Designing an antibody Fv against an iron chaperone from Shewanella algae

Target, the Shewanella algae iron chaperone: MSNSDLKSSEVDDYISAQSADVRKVLEELRSVIWKSAPYICELMNYNIPAFALVEGGKREKQIMIAGYKKHVGFYPHPDVIEEFKNSYRASNTQKVLFNFL

Starting Fv, with heavy chain (HC) and light chain (LC) each numbered sequentially: VH: QVQLQQSGSEMARPGASVKLPCKASGDDFTRYTIHWVKQRHGHGPEWIGNILPGRGSTNYAEKFKNKVTLTVDRSSRTVYMHLSRLTSEDSAVYYCTRPNFKLGFDYWGQGTSLTVSS VL: DILMTQTPLSLPVSLGDQASISCRSSQNLVNPGEHDILEWYLQRPGQSPKLLIYKADNRASGVPDRFSGSGSGTDFTLKISRVEAEDLGIYYCFQSLQPPYTFGGGTKLEIK

Predicted complex (target, then binder):
Amino acid sequence: MSNSDLKSSEVDDYISAQSADVRKVLEELRSVIWKSAPYICELMNYNIPAFALVEGGKREKQIMIAGYKKHVGFYPHPDVIEEFKNSYRASNTQKVLFNFL
Amino acid sequence: QVQLQQSGSEMARPGASVKLPCKASGDDFTRYTIHWVKQRHGHGPEWIGNILPGRGSTNYAEKFKNKVTLTVDRSSRTVYMHLSRLTSEDSAVYYCTRPNFKLGFDYWGQGTSLTVSS
Amino acid sequence: DILMTQTPLSLPVSLGDQASISCRSSQNLVNPGEHDILEWYLQRPGQSPKLLIYKADNRASGVPDRFSGSGSGTDFTLKISRVEAEDLGIYYCFQSLQPPYTFGGGTKLEIK
């Protein structure tokens, strides 16, 4: 099972449909999210990219991102935020995501 | 080119189990969700659930959680829908379907007609 | 669960007529990206459903421009400007905003 098999082409398609500036930011966010936790499952939820932090994780275990005309949306569930806050020894990547909040 | 191949007809007795294949051809088998839809004769479709073949992760409608199990065989590029404890209410056409680039379910199997009778 | 209600149940037409089909959802279908996650499908007799419209008003590839979708929030419409024989069948609206994804009850477009 390769790393490319773990990423979603539905997420690829969503991001590729965005304007160039929005696409660049979304790909940067995607990369940072993938580095933030030992397990990431990409899926679509609410028809936008979602990233589950555990297998089978529903919205409360997800970070979602969206593209708009001139900006991006970043939507970690509050329970995800609390998980990162409670980890005093979070990785540098988790600290970067926390600072996006 | 993406195609989803299903068996044409399946017969089963009440109380038995059945395993319906959906074989994907084309690229990118592991990274698009495969969805299943039930349609009884004379009725509208019902969404059953989906599977992401690369991870094997599943999501089911509550109505089908205790009836249906989705599995994947990556080597044969086939998703299987397992139906258990069959009754006559399970007699239906079952479609597998997949989203396309950008959007909704643009690729559909031709459907498997399941008949459950004594 | 999001309920999808279609009207009418049956829509008899003559070829060349305009047809209009309504779909109402029990919840707002707008997602965080500000799109209405509403699709329209046509199912001809003995065939699989065919995607016509996605995100309420975007035609799928290969769908003729006589098909148009409109509406937002909870109220949506599919219009066919000039009905052709190949357009006959049952039309379904569908929400894929959140599981369980749900179809409308269908509208049968048929000849008078």

Every structure and binding outcome described here is a computed prediction, and none has been measured experimentally.

Trial 1. The edit LC I37M, in CDR-L1, makes the modelled interface deteriorate sharply. In the starting design, LC Ile37 rests against Asn47 in a target loop. The methionine variant cannot be placed on the target with confidence, so its contacts are unknown. A compact, branched side chain may suit this spot better than a longer, flexible one. The starting design remains the incumbent, the best design so far.

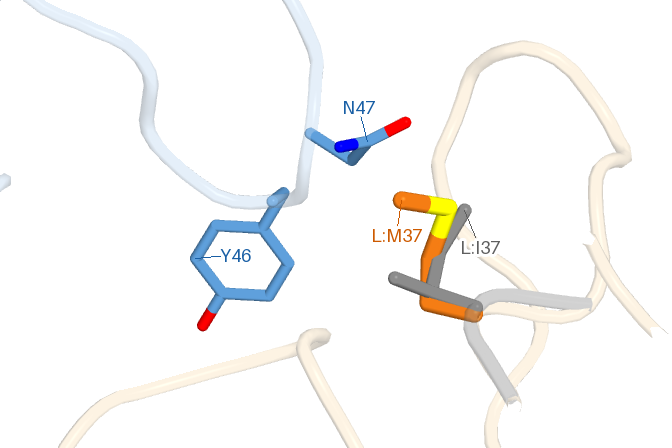
LC I37M overlaid on the incumbent's pose near Tyr46 and Asn47, with the old side chain in gray, the new one in orange and target residues in blue. Here and below, any dashes link polar atoms that lie close in one sampled model; the text counts only contacts that most of the models share.

Trial 2. With LC P32S, also in CDR-L1, the modelled interface deteriorates severely. LC Pro32 lies against the target's Tyr46, Ile48 and Tyr75, and its backbone forms a hydrogen bond with target Tyr68. Serine yields no reliable pose. Proline offers a nonpolar ring and restricts the backbone, and a small polar residue probably replaces neither function. The edit is dropped.

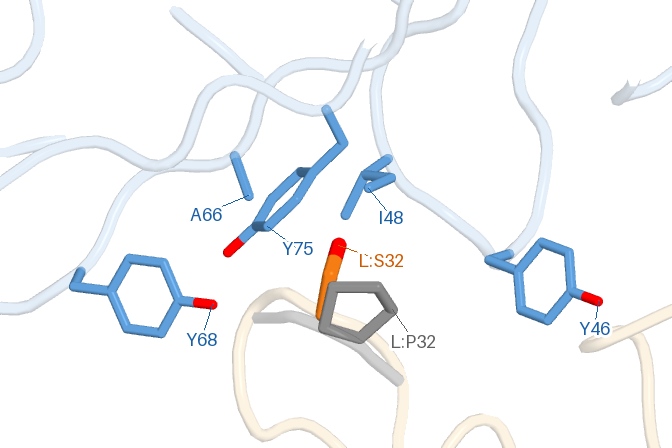
LC P32S overlaid on the incumbent's pose, among target Tyr46, Ile48, Tyr68 and Tyr75.

Trial 3. LC L97G, in CDR-L3, causes a large deterioration of the modelled interface and is discarded. LC Leu97 engages target Tyr46 through both packing and a hydrogen bond between the two backbones. The variant's position on the target is uncertain. Glycine could in principle make the same bond, so the likely costs are the missing hydrophobic side chain and a looser loop.

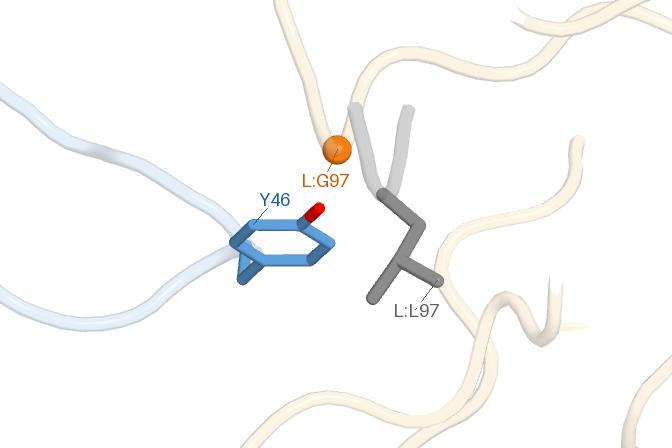
LC L97G beside target Tyr46.

Trial 4. Under LC P32G the modelled interface deteriorates greatly, and the incumbent stands. No dependable pose emerges. Glycine has no side chain to lay against the target's Tyr46, Ile48 and Tyr75, and it frees the backbone that proline restrains. Together with the serine result, this suggests that the site needs the ring's surface, its rigidity or both.

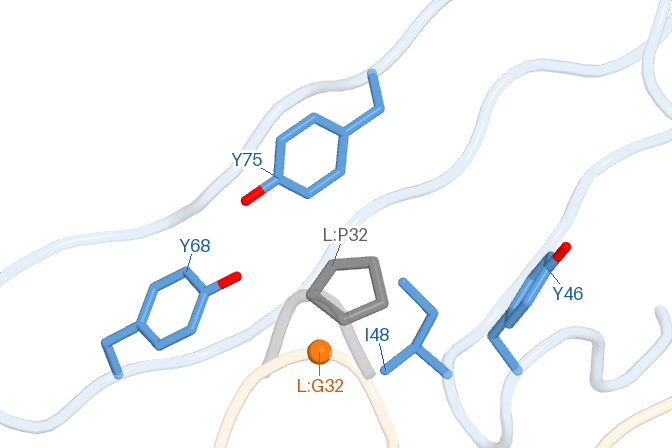
LC P32G with target Tyr46, Ile48, Tyr68 and Tyr75.

Trial 5. The CDR-L3 edit LC Y101S leaves the modelled interface essentially unchanged. LC Tyr101 only grazes target Met44, and serine makes no lasting contact with the target. Even a large aromatic side chain appears dispensable when it is so little engaged. As there is no gain, the incumbent keeps its tyrosine.

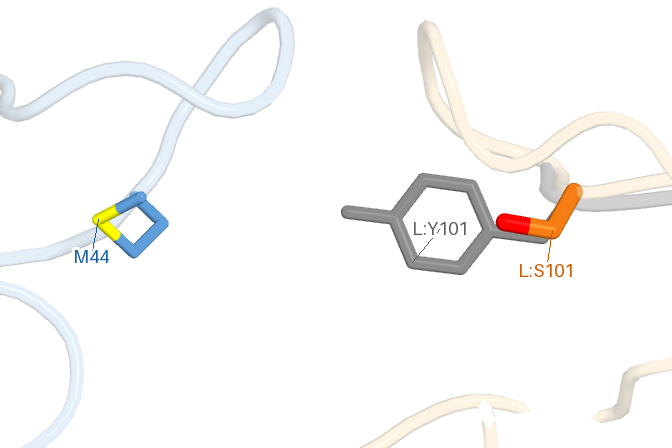
LC Y101S near target Met44.

Trial 6. HC R31Y, in CDR-H1, brings a steep deterioration in the modelled interface. HC Arg31 forms a salt bridge with target Asp12 and a hydrogen bond to the backbone of target Ser4. It also packs against target Ser9 and hydrogen bonds to it, including backbone to backbone. The tyrosine variant has no trustworthy pose and is set aside. Tyrosine is large, but it lacks the charge and flexible reach that seem to suit this polar stretch.

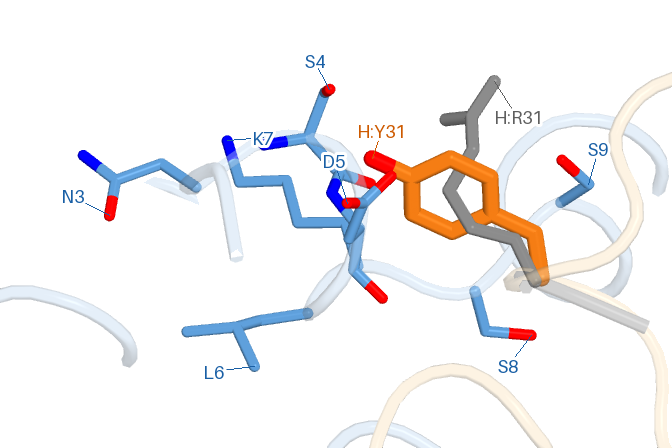
HC R31Y overlaid on the incumbent's pose, along target residues Asn3 to Ser9.

Trial 7. The modelled interface deteriorates heavily with HC R31G, which is not retained. The complex is too uncertain for contacts to be assigned. Glycine removes all that the arginine side chain offers to the target's Ser4, Ser9 and Asp12. Since no bulk is added, crowding alone is an unlikely explanation for the sensitivity of this position.

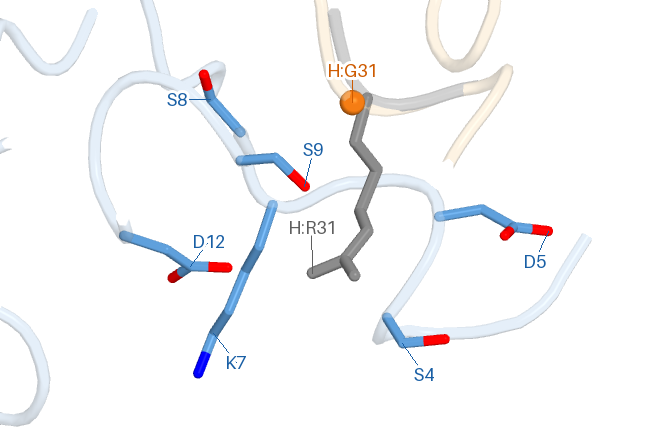
HC R31G overlaid on the incumbent's pose, near target Ser4, Ser9 and Asp12.

Trial 8. LC N31Y, in CDR-L1, makes the modelled interface deteriorate by a wide margin. LC Asn31 sits against target Tyr46 and hydrogen bonds to its backbone, whereas the variant finds no convincing placement. A short amide can reach a nearby backbone group in a confined space, while tyrosine holds its polar group much farther out and may crowd the loop. Asparagine stays.

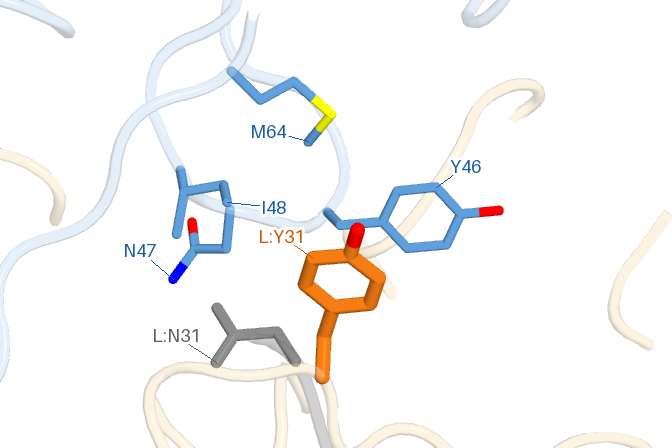
LC N31Y with target Tyr46, Asn47, Ile48 and Met64.

Trial 9. For HC Y32F, in CDR-H1, the result is a major deterioration of the modelled interface. HC Tyr32 lies across Ser9, Glu10 and Asp13 of a target helix and forms a hydrogen bond with Asp13. Phenylalanine gives no credible pose. The two residues differ only by a hydroxyl, which points to that group's bond with the carboxylate as an important anchor. The incumbent is kept.

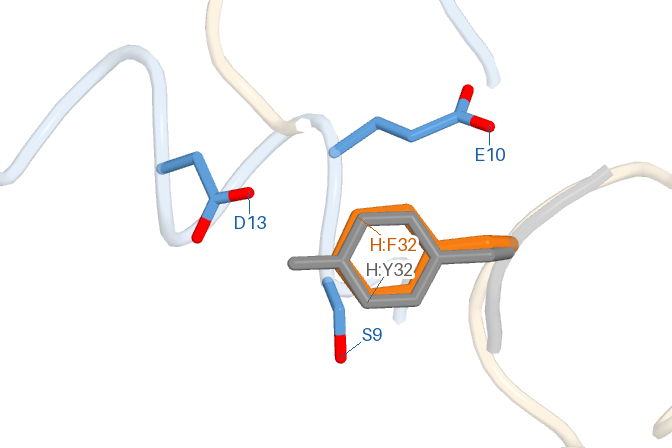
HC Y32F overlaid on the incumbent's pose, against target Ser9, Glu10 and Asp13.

Trial 10. With HC R31S the modelled interface deteriorates drastically, and the edit is rejected. The variant cannot be positioned reliably. Serine can form hydrogen bonds, but it is short and neutral, and is unlikely to span the target's Ser4, Ser9 and Asp12 as arginine does. The results for tyrosine, glycine and serine all fit a preference for a long, positively charged side chain, though they do not show which contact matters most.

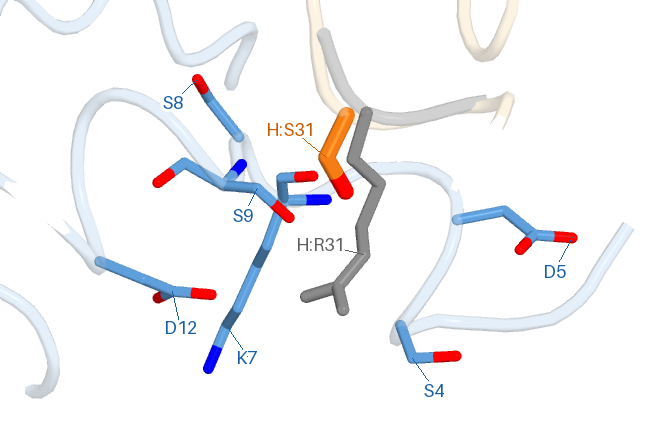
HC R31S overlaid on the incumbent's pose, near target Ser4, Ser9 and Asp12.

Trial 11. LC E34D, in CDR-L1, improves the modelled interface. Aspartate packs against target Tyr68, as glutamate does, and keeps the negative charge on a side chain one methylene shorter. Meanwhile, the hydrogen bond to Tyr68 passes from the backbone of LC Pro32 to that of LC Gly33. The shorter residue may let the loop settle more comfortably against the tyrosine. This variant becomes the incumbent.

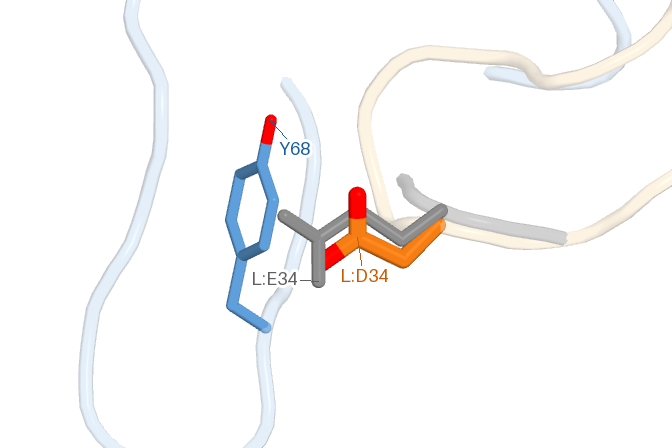
LC E34D beside target Tyr68.

Trial 12. LC P32Q makes the modelled interface deteriorate markedly, and proline is retained. In the new incumbent, LC Pro32 contacts the target's Ile48 and Tyr75, while the glutamine variant has no well-defined pose. Glutamine supplies more bulk than serine or glycine, but it is flexible and polar at the tip. All three results suggest that this hydrophobic patch favors a compact, rigid, nonpolar partner.

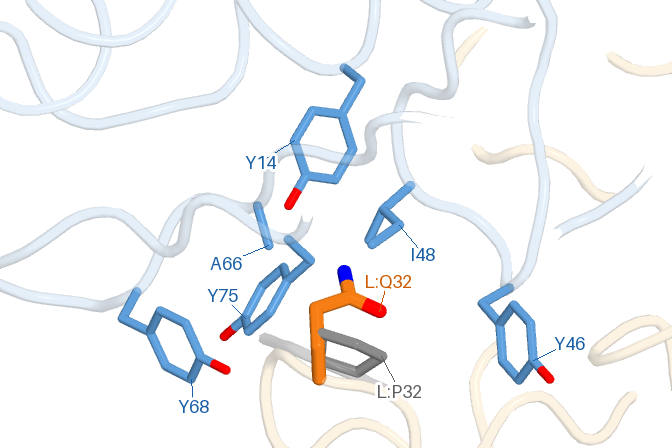
LC P32Q overlaid on the incumbent's pose, among target Tyr46, Ile48, Tyr68 and Tyr75.

Trial 13. The modelled interface improves with HC R55I, in CDR-H2. In the incumbent, HC Arg55 packs against the target's Leu6, Tyr39 and Cys41 and forms a salt bridge with target Glu55. Isoleucine instead touches the target's Met1 and Asp5, and HC Arg31 loses its hydrogen bond to the backbone of target Ser4. These contacts do not readily explain the gain, although a smaller nonpolar residue may be easier to bury beside the target's N-terminal segment. The edit is carried forward with LC E34D.

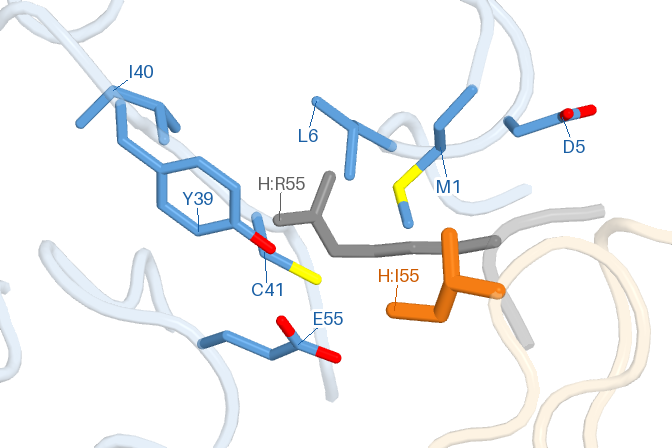
HC R55I with target Met1, Asp5, Leu6, Tyr39, Cys41 and Glu55.

Trial 14. HC L52F, also in CDR-H2, brings an improvement in the modelled interface and joins the incumbent. HC Leu52 scarcely reaches target Glu42, whereas phenylalanine packs against target Ser8. HC Ile55 gains contact with target Cys41, and the framework residue HC Arg74 loses its salt bridge with target Asp5. The broader ring plausibly fills space that leucine leaves open, and the added packing appears to outweigh the lost charge pair.

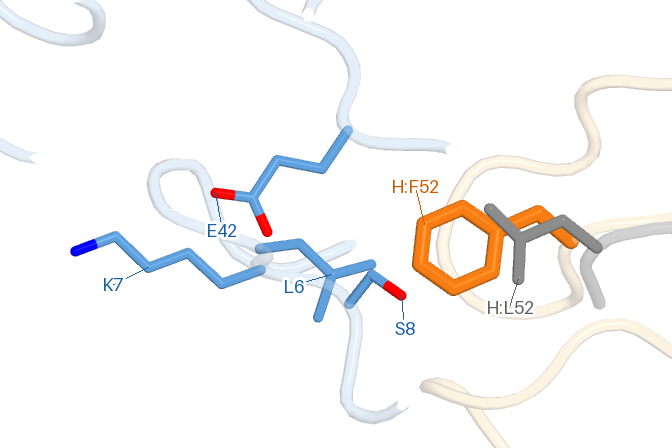
HC L52F with target Leu6, Lys7, Ser8 and Glu42.

Trial 15. After LC V30L, in CDR-L1, the modelled interface is about as good as before. Neither valine nor leucine makes persistent contact with the target. The neighboring LC Asn31 stops packing against target Tyr46, at no evident cost. A conservative change away from the contact surface seems to matter little, and the incumbent stays as it is.

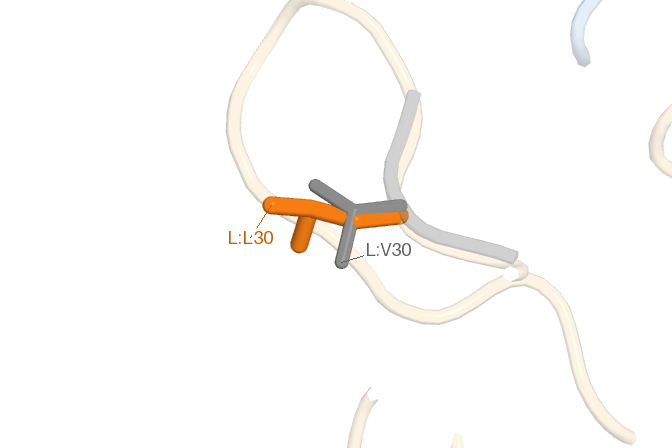
LC V30L, with no target residue close enough to be drawn.

Trial 16. HC Y32M, in CDR-H1, makes the modelled interface deteriorate. Methionine preserves the packing against the target's Ser9 and Glu10 but loses both the packing and the hydrogen bond with target Asp13. HC Arg31 gains a salt bridge with target Asp12, which the incumbent lacks, yet this does not compensate. As with phenylalanine, the missing hydroxyl is the likely weakness, and tyrosine is kept.

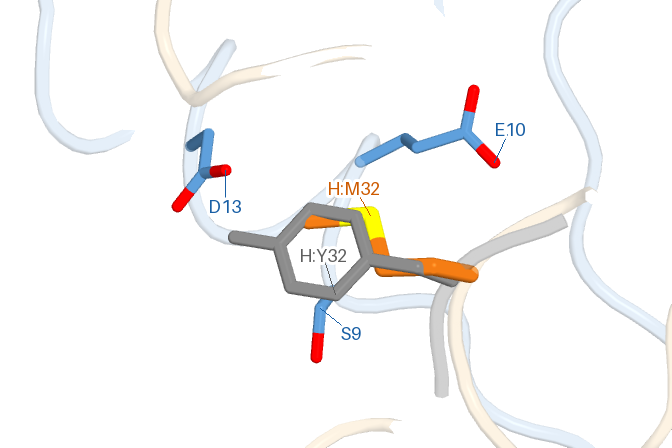
HC Y32M against target Ser9, Glu10 and Asp13.

The best design overall is the one from trial 14, which combines LC E34D, HC R55I and HC L52F. Its modelled interface is greatly improved over the starting one and is predicted with confidence.

Final Fv: VH: QVQLQQSGSEMARPGASVKLPCKASGDDFTRYTIHWVKQRHGHGPEWIGNIFPGIGSTNYAEKFKNKVTLTVDRSSRTVYMHLSRLTSEDSAVYYCTRPNFKLGFDYWGQGTSLTVSS VL: DILMTQTPLSLPVSLGDQASISCRSSQNLVNPGDHDILEWYLQRPGQSPKLLIYKADNRASGVPDRFSGSGSGTDFTLKISRVEAEDLGIYYCFQSLQPPYTFGGGTKLEIK

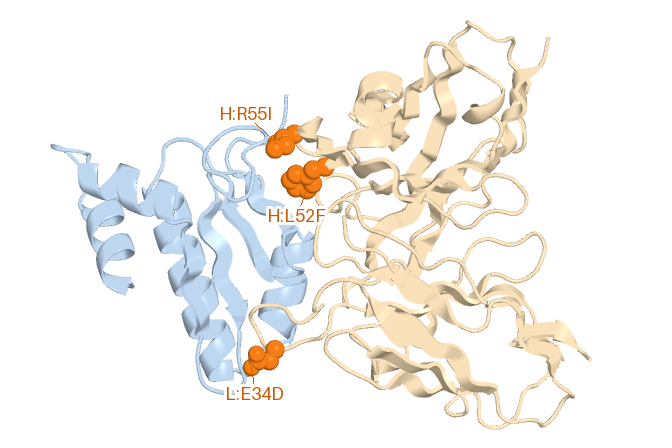
The final complex, with the target in pale blue, the binder in pale orange and the side chains that differ from the start as orange spheres.

For this target, the predictions favor a binder that holds two patches. The HC covers the helix bearing the target's Ser9, Glu10, Asp13 and Tyr14. Here the preferred residues are arginine at HC 31, against Ser9, and tyrosine at HC 32, with a hydroxyl for Asp13. HC Asp28 and Thr33 add hydrogen bonds to Ser9 and Glu10 respectively, and HC Pro99, Phe101 and Leu103 pack along the helix, although none of these is tested by an edit. Next to the helix, an aromatic ring at HC 52 suits target Ser8, and a branched hydrophobic residue at HC 55 suits target Leu6 and Cys41.

The LC covers the target's Tyr46, Asn47, Ile48, Tyr68 and Tyr75. The predictions favor a short amide at LC 31 and leucine at LC 97, both bonded to the Tyr46 backbone, with LC Gln98 also engaging that residue. They also favor proline at LC 32 against Ile48 and Tyr75, the shorter acid at LC 34 beside Tyr68, and isoleucine at LC 37 against Asn47.

The changes to avoid, by these predictions, are removing the HC Tyr32 hydroxyl, replacing HC Arg31 with a neutral residue, putting glycine or a polar residue at LC 32, stripping the side chain from LC 97, and lengthening the side chains at LC 31 or LC 37. The edits tried at LC 30 and LC 101 make little difference. Salt bridges need not be preserved for their own sake, since those to the target's Asp5 and Glu55 are lost as the modelled interface improves.